Interviewer: The target is an HTH arsR-type domain-containing protein from Bacillus.

Target sequence: MLRAFDLDIGFYTENIKVLELLGNPTRLSMVCKLITYGSLSVSDLSKKTKIPEDLIVQHLRKLTSGNIVISERMGKRLYCRIKDDKTIEIIKVLRLLS

Starting minibinder: HELSEEELEEAARRIRLAARRLRIHARFLERVQEAGGSREGIRAAHREAAESLAGLGPDLPRVRRLHDELMRLLVASQ

Co-folded model of the target and the binder:
């Protein structure tokens, strides 16, 4: 019986860590906007979420460290987008975008 | 279409509760695997999980449904 449910517990707990990062209203708002609009600069993300840029940067660091978001410099602006397709599926399960 | 601050707070709260339930389940499975068929080990694992779940309060249907959907997603992606 236990062999039939022999899940990769390490993989399972890593995905739980993603949920824990999404369990914050600021980060959740940021992630939903990135899914909706794709790639956004820090300034655009601040405008669309109505969250100050300083706070956006703090939470972006957490999302980047958790491999949810990736940032790229394009000219003088820093753009970010969702890196992990699993995060998109989680948002769909939560029914937050439709 | 835009989520209100209140809606974001509630969604975040439900996510945190679902994650805590999933963590308890993962710990239970780990303990059962470590027990290697020992009845004493499995009973201890079950007791620990039951105590942890009791600490979360009543099992709300919406949180349980979210937990079940997330479980299916995580298993399918493995």
């Amino acid at each position: 019986m236990l062999r039939a449910f022999d899940l990769d517990i390490g993989f399972y707990t890593e995905n739980i860590k993603v949920l824990e990062l999404l369990g914050n209203p600021t980060r959740l708002s940021m992630v939903c906007k990135l899914i909706t609009y794709g790639s956004l600069s820090v300034s655009d993300l601040s405008k669309k979420t109505k969250i100050p840029e300083d706070l956006i940067v703090q939470h972006l660091r957490k999302l980047t460290s958790g491999n949810i978001v990736i940032s790229e410099r394009m000219g003088k602006r820093l753009y970010c987008r969702i890196k992990d397709d699993k995060t998109i599926e989680i948002i769909k399960v939560l029914r937050l975008l439709s | 279409h835009e989520l209100s601050e209140e809606e974001l707070e509630e969604a975040a709260r439900r996510i945190r509760l679902a994650a805590r339930r999933l963590r308890i389940h993962a710990r239970f499975l780990e303990r059962v695997q470590e027990a290697g068929g020992s009845r004493e080990g499995i009973r201890a694992a079950h007791r620990e999980a039951a105590e942890s779940l009791a600490g979360l309060g009543p099992d709300l249907p919406r949180v349980r449904r979210l937990h079940d959907e997330l479980m299916r997603l995580l298993v399918a992606s493995q």

Designer: All structures and binding outcomes here are computed predictions, unsupported by any experiment.

Interviewer: The first step is L3→I, in the binder's opening loop. What happens?

Designer: It is predicted to be neutral. Leucine rests against target L96, while isoleucine meets target C32 instead. One hydrophobic contact apparently substitutes for another, and the starting design remains the incumbent, the best so far.

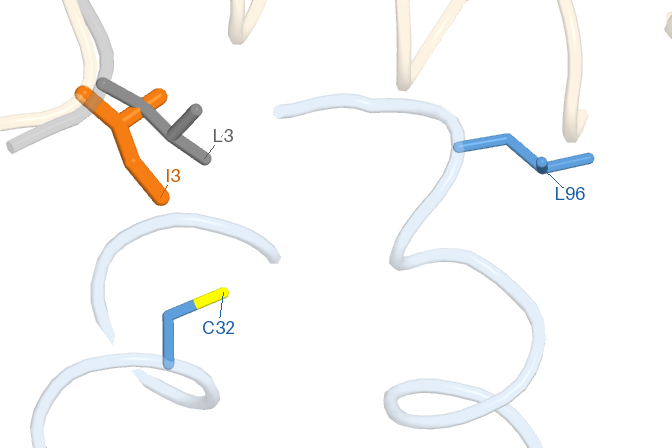
L3→I near target C32 and L96, with the old side chain gray, the new one orange and target residues blue. Throughout, dashed lines are the polar contacts of just the one model drawn; the description keeps to bonds found in a majority of the models.

Interviewer: What about A12→I/L22→P, in helix 1?

Designer: The pair is computed to be strongly unfavorable. Binder A12 lies against target G23, N24 and P25, and binder L22 against target I16, but the variant cannot be placed reliably. Proline may distort the helix and isoleucine may crowd its site, though their effects aren't separated.

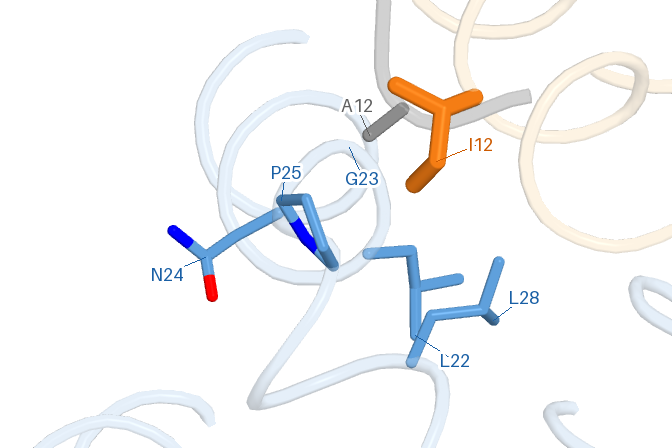
A12→I beside target G23, N24 and P25.

Interviewer: And E9→Q/L22→P/L66→R?

Designer: That is expected to reduce affinity. Q9 keeps the contact with target P25, and P22 touches target Y12 and I16. In helix 3, position 66 trades hydrophobic contact with target L94 for a hydrogen bond to the target's V93 backbone. That trade or the proline could be responsible.

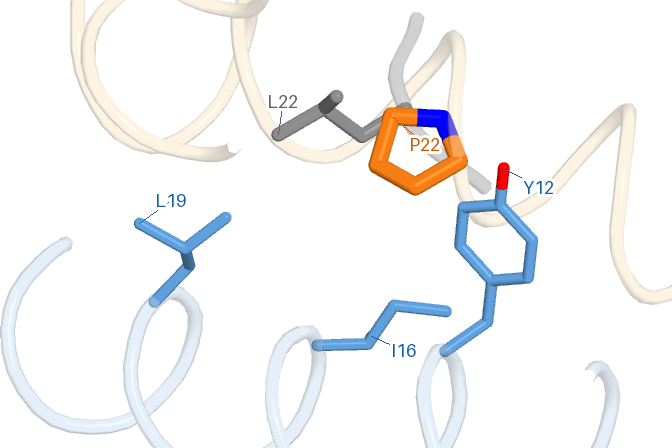
Binder L22→P with target Y12, I16 and L19.

Interviewer: How does I15→L fare, in helix 1?

Designer: It is predicted to be beneficial and joins the incumbent. Leucine retains the contacts with target L22, G23, L28 and L94, giving up L19, while binder R62 and L66 pick up target L97. Moving the side chain's branch away from the backbone may let the helix settle better on this hydrophobic patch.

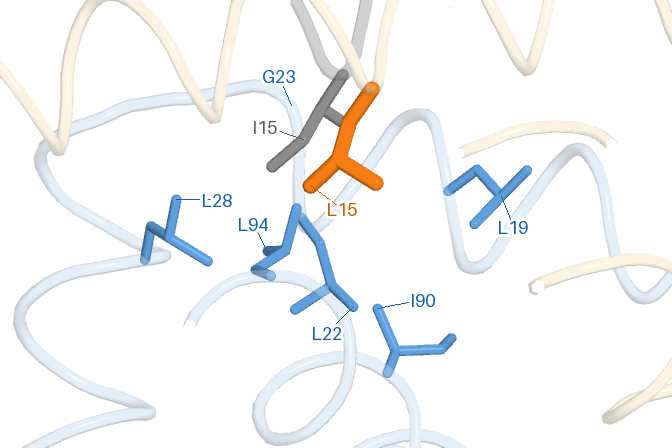
I15→L among target L19, L22, G23, L28 and L94.

Interviewer: What does L70→R do in helix 3?

Designer: The variant is less likely to bind, by the model. Leucine sits against target L19 and I90, whereas arginine forms a salt bridge with target D8, and the binder moves. The charge pair apparently cannot replace the hydrophobic packing.

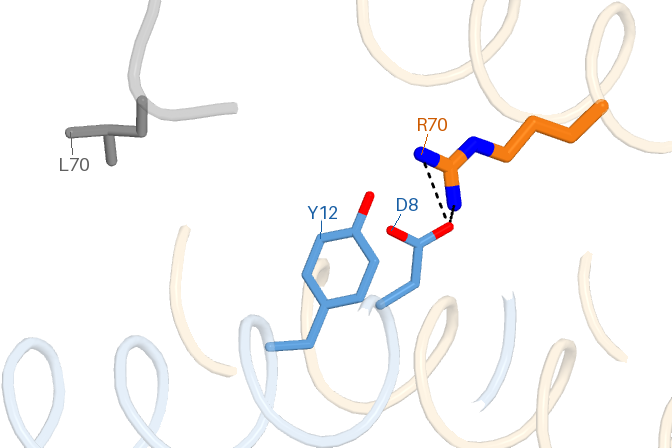
L70→R near target D8 and Y12, with the old binder overlaid on the new pose.

Interviewer: Take L8→E/A11→K, in helix 1.

Designer: Together they are predicted to be deleterious. L8 contacts target L28 and S29, and A11 contacts target L94. With the edits the binder repositions, glutamate only grazes target K50, and lysine lies near target K33. Lost packing and repulsion between the lysines may both contribute.

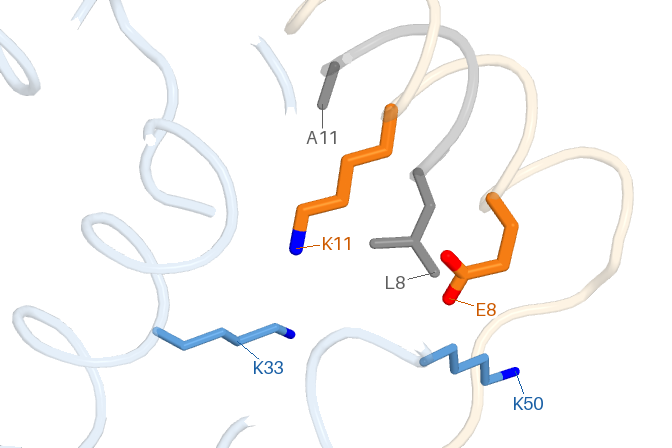
L8→E/A11→K near target K33 and K50, with the old binder overlaid on the new pose.

Interviewer: What about V75→E, late in helix 3?

Designer: No real change is predicted, so the incumbent stands. Valine leans on target L7, which glutamate hardly reaches. The hydrogen bond from binder R62 to the target's L97 backbone also goes, suggesting that neither contact is essential.

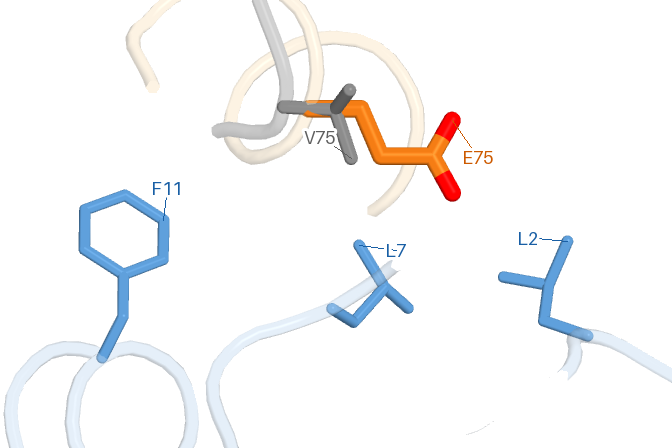
V75→E with target L2, L7 and F11.

Interviewer: And next door, L74→F?

Designer: It is expected to enhance affinity and is carried forward. Leucine contacts only target N15, while phenylalanine also reaches F11, L19, K86 and I90. The broad ring seems to fill a largely hydrophobic space between target helices that leucine leaves partly empty.

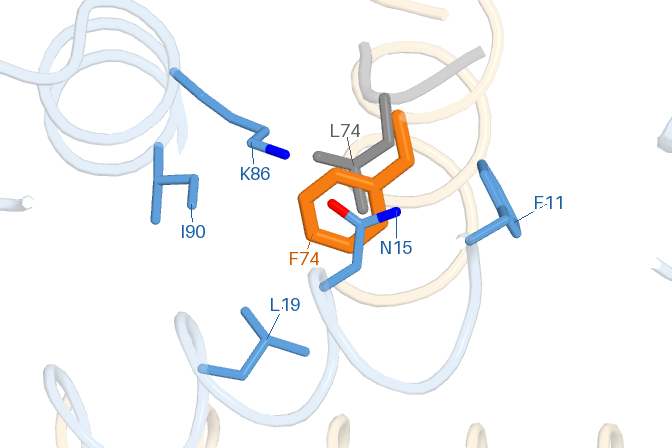
L74→F among target F11, N15, L19, K86 and I90.

Interviewer: How does L15→I/L56→F/V75→P compare?

Designer: It is computed to be unfavorable. Isoleucine at 15 regains target L19, but the binder shifts and its F74 loses that same residue. Position 56, in helix 2, has no lasting target contact either way, and 75 still just brushes target F11. Undoing the leucine edit and putting proline in a helix are both plausible costs.

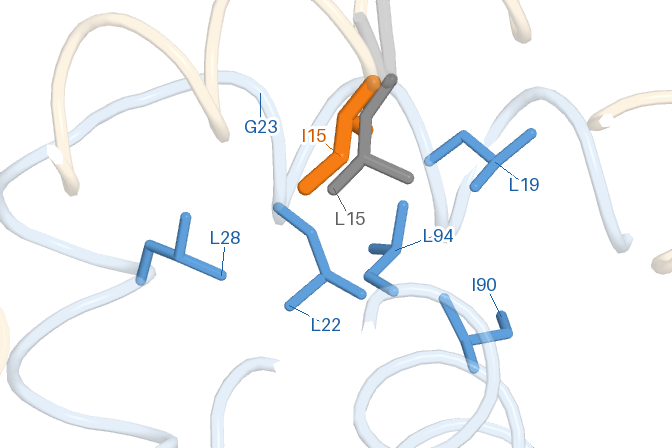
L15→I among target L19, L22, G23, L28 and L94.

Interviewer: What comes of R16→T, in helix 1?

Designer: The prediction is neutral, and arginine stays. Both residues hydrogen-bond to the backbone of target G23, though threonine loses the packing against it. The long, charged side chain appears dispensable.

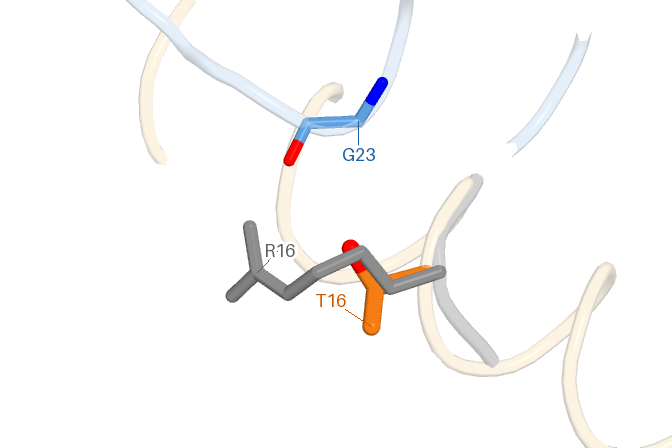
R16→T beside target G23.

Interviewer: And A12→M, a turn earlier?

Designer: It is expected to hurt. Methionine meets target G23, N24 and P25 just as alanine does, so those contacts don't explain the result. Its length may be awkward so near the target's backbone, and binder R16 and L66 do lose packing against target G23 and L97, respectively.

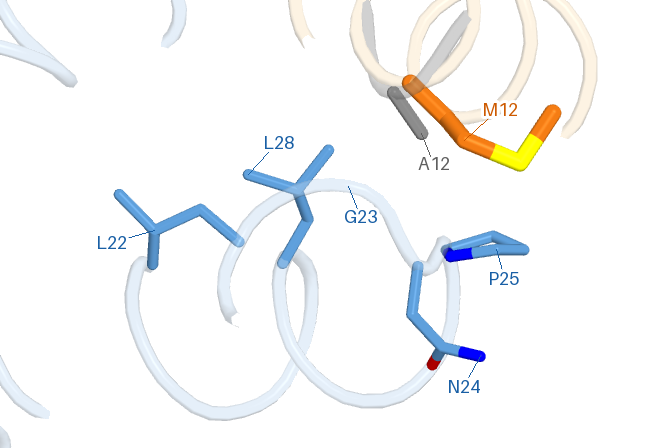
A12→M beside target G23, N24 and P25.

Interviewer: What does L8→V change?

Designer: Binding is about as likely as before, by the model, so leucine remains. Valine keeps target L28 and S29 and adds P25. A smaller hydrophobic side chain seems sufficient here.

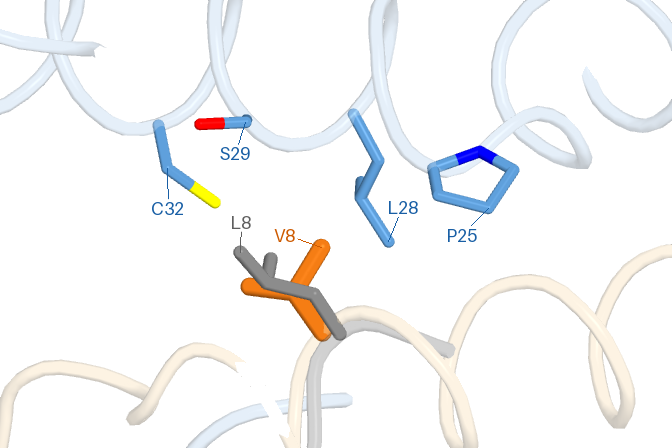
L8→V with target P25, L28, S29 and C32.

Interviewer: Consider H25→N/F74→L/V75→P.

Designer: This step is predicted to be severely deleterious. In helix 1, position 25 nearly loses touch with target Y12. Leucine at 74 gives up target L19 and I90, while proline, like valine, only skims target F11. Losing the phenylalanine ring probably matters, given its earlier effect alone, but the other edits may add to the damage.

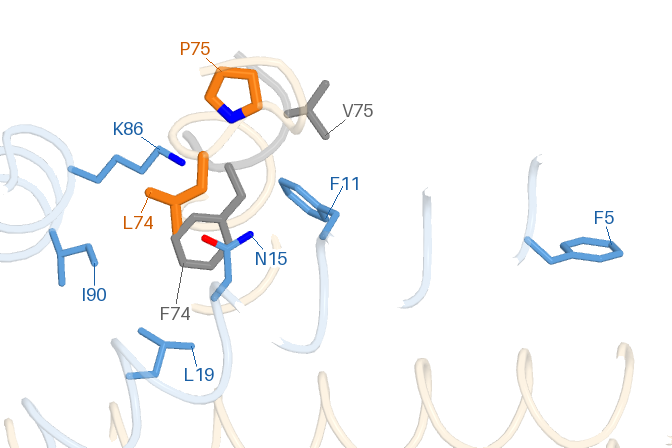
F74→L/V75→P with target F11, N15, L19, K86 and I90.

Interviewer: How about E69→S/L73→V, in helix 3?

Designer: The pair is computed to be favorable, and both enter the incumbent. Serine preserves the contact with target V93. Valine keeps target E89 but leaves K86 and I90, and binder S77 now meets that lysine. Smaller side chains may seat the helix more comfortably, though the contacts offer no clear reason and neither edit can take sole credit.

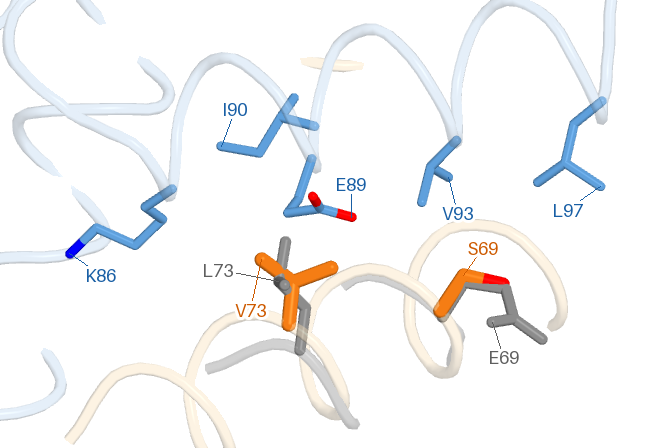
E69→S/L73→V near target K86, E89, I90 and V93.

Interviewer: What happens with L15→I/F74→T/V75→L?

Designer: Affinity is expected to fall sharply. Isoleucine adds target L19 and G23, but threonine retains only target F11 from the ring's contacts, and position 75 loses target L2 and F11. Threonine is probably too small and polar for the site, although the change at 15 may cost something too.

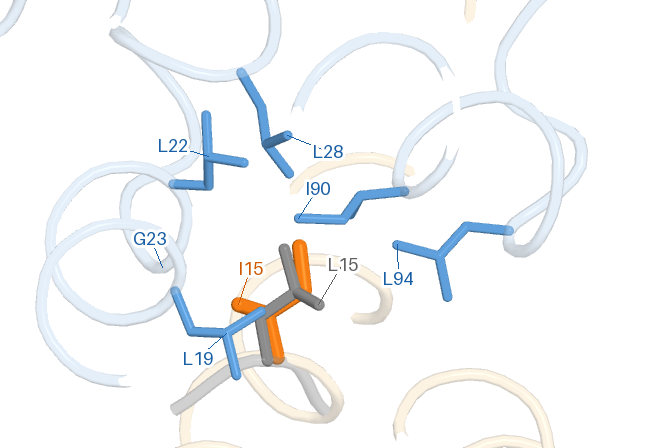
L15→I with target L19, L22, G23, L28 and L94.

Interviewer: And A12→V/L22→F/H25→D, all in helix 1?

Designer: This variant is more likely to bind, by the model, and becomes the incumbent. V12 keeps target G23, N24 and P25, and D25 stays against target Y12. F22 holds target Y12 and I16 and extends to L19. That added hydrophobic reach is a plausible explanation, but the edit is never seen alone.

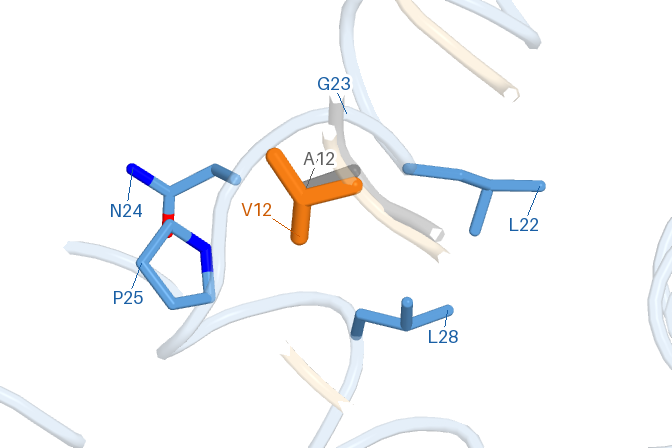
A12→V beside target G23, N24 and P25.

Interviewer: What about E30→Y/V75→K?

Designer: They are predicted to be neutral and aren't kept. Position 30, in helix 1, scarcely meets target I9 with either side chain, and 75 exchanges target F11 for L7. Both seem to lie on a tolerant rim.

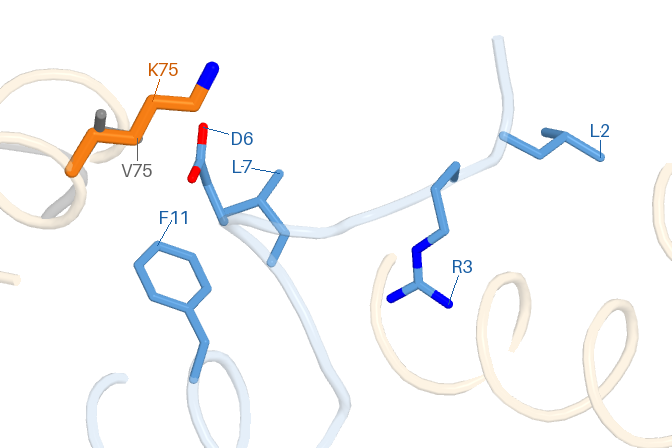
V75→K near target D6, L7 and F11.

Interviewer: Which design comes out best overall?

Designer: The one carrying A12→V/I15→L/L22→F/H25→D/E69→S/L73→V/L74→F, which is predicted to be far more favorable than the start.

Its sequence: HELSEEELEEAVRRLRLAARRFRIDARFLERVQEAGGSREGIRAAHREAAESLAGLGPDLPRVRRLHDSLMRVFVASQ

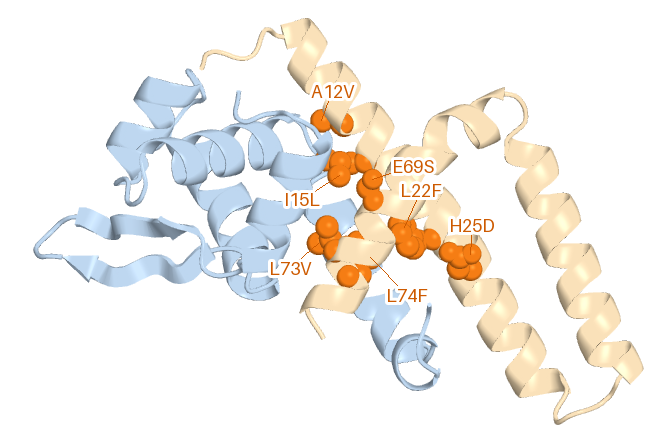
The final complex, with the target pale blue, the binder pale orange and side chains that differ from the start as orange spheres.

Interviewer: So what does this target want from a binder?

Designer: The predictions favor a mostly hydrophobic face built from helices 1 and 3. The clearest preferences come from single edits: leucine at 15 against target L22, L28 and L94, leucine at 70 against target L19 and I90, and phenylalanine at 74 among target F11, N15, L19, K86 and I90.

Binder position 12 suits a compact residue, alanine or valine, against target G23 to P25, and position 8 accepts leucine or valine. Phenylalanine at 22, aspartate at 25, serine at 69 and valine at 73 are favored as parts of combinations. Around this face, binder E2 and R23 form modelled salt bridges with target K33 and E20, though no edit probes them, and arginine or threonine at 16 bonds to the target's G23 backbone.

The predictions argue against arginine at 70, methionine at 12, isoleucine at 15 and smaller residues at 74. Less directly, they disfavor charges at 8 and 11 and proline within the contacting helices. Charge is better tolerated at the rim, where position 75 accepts either sign.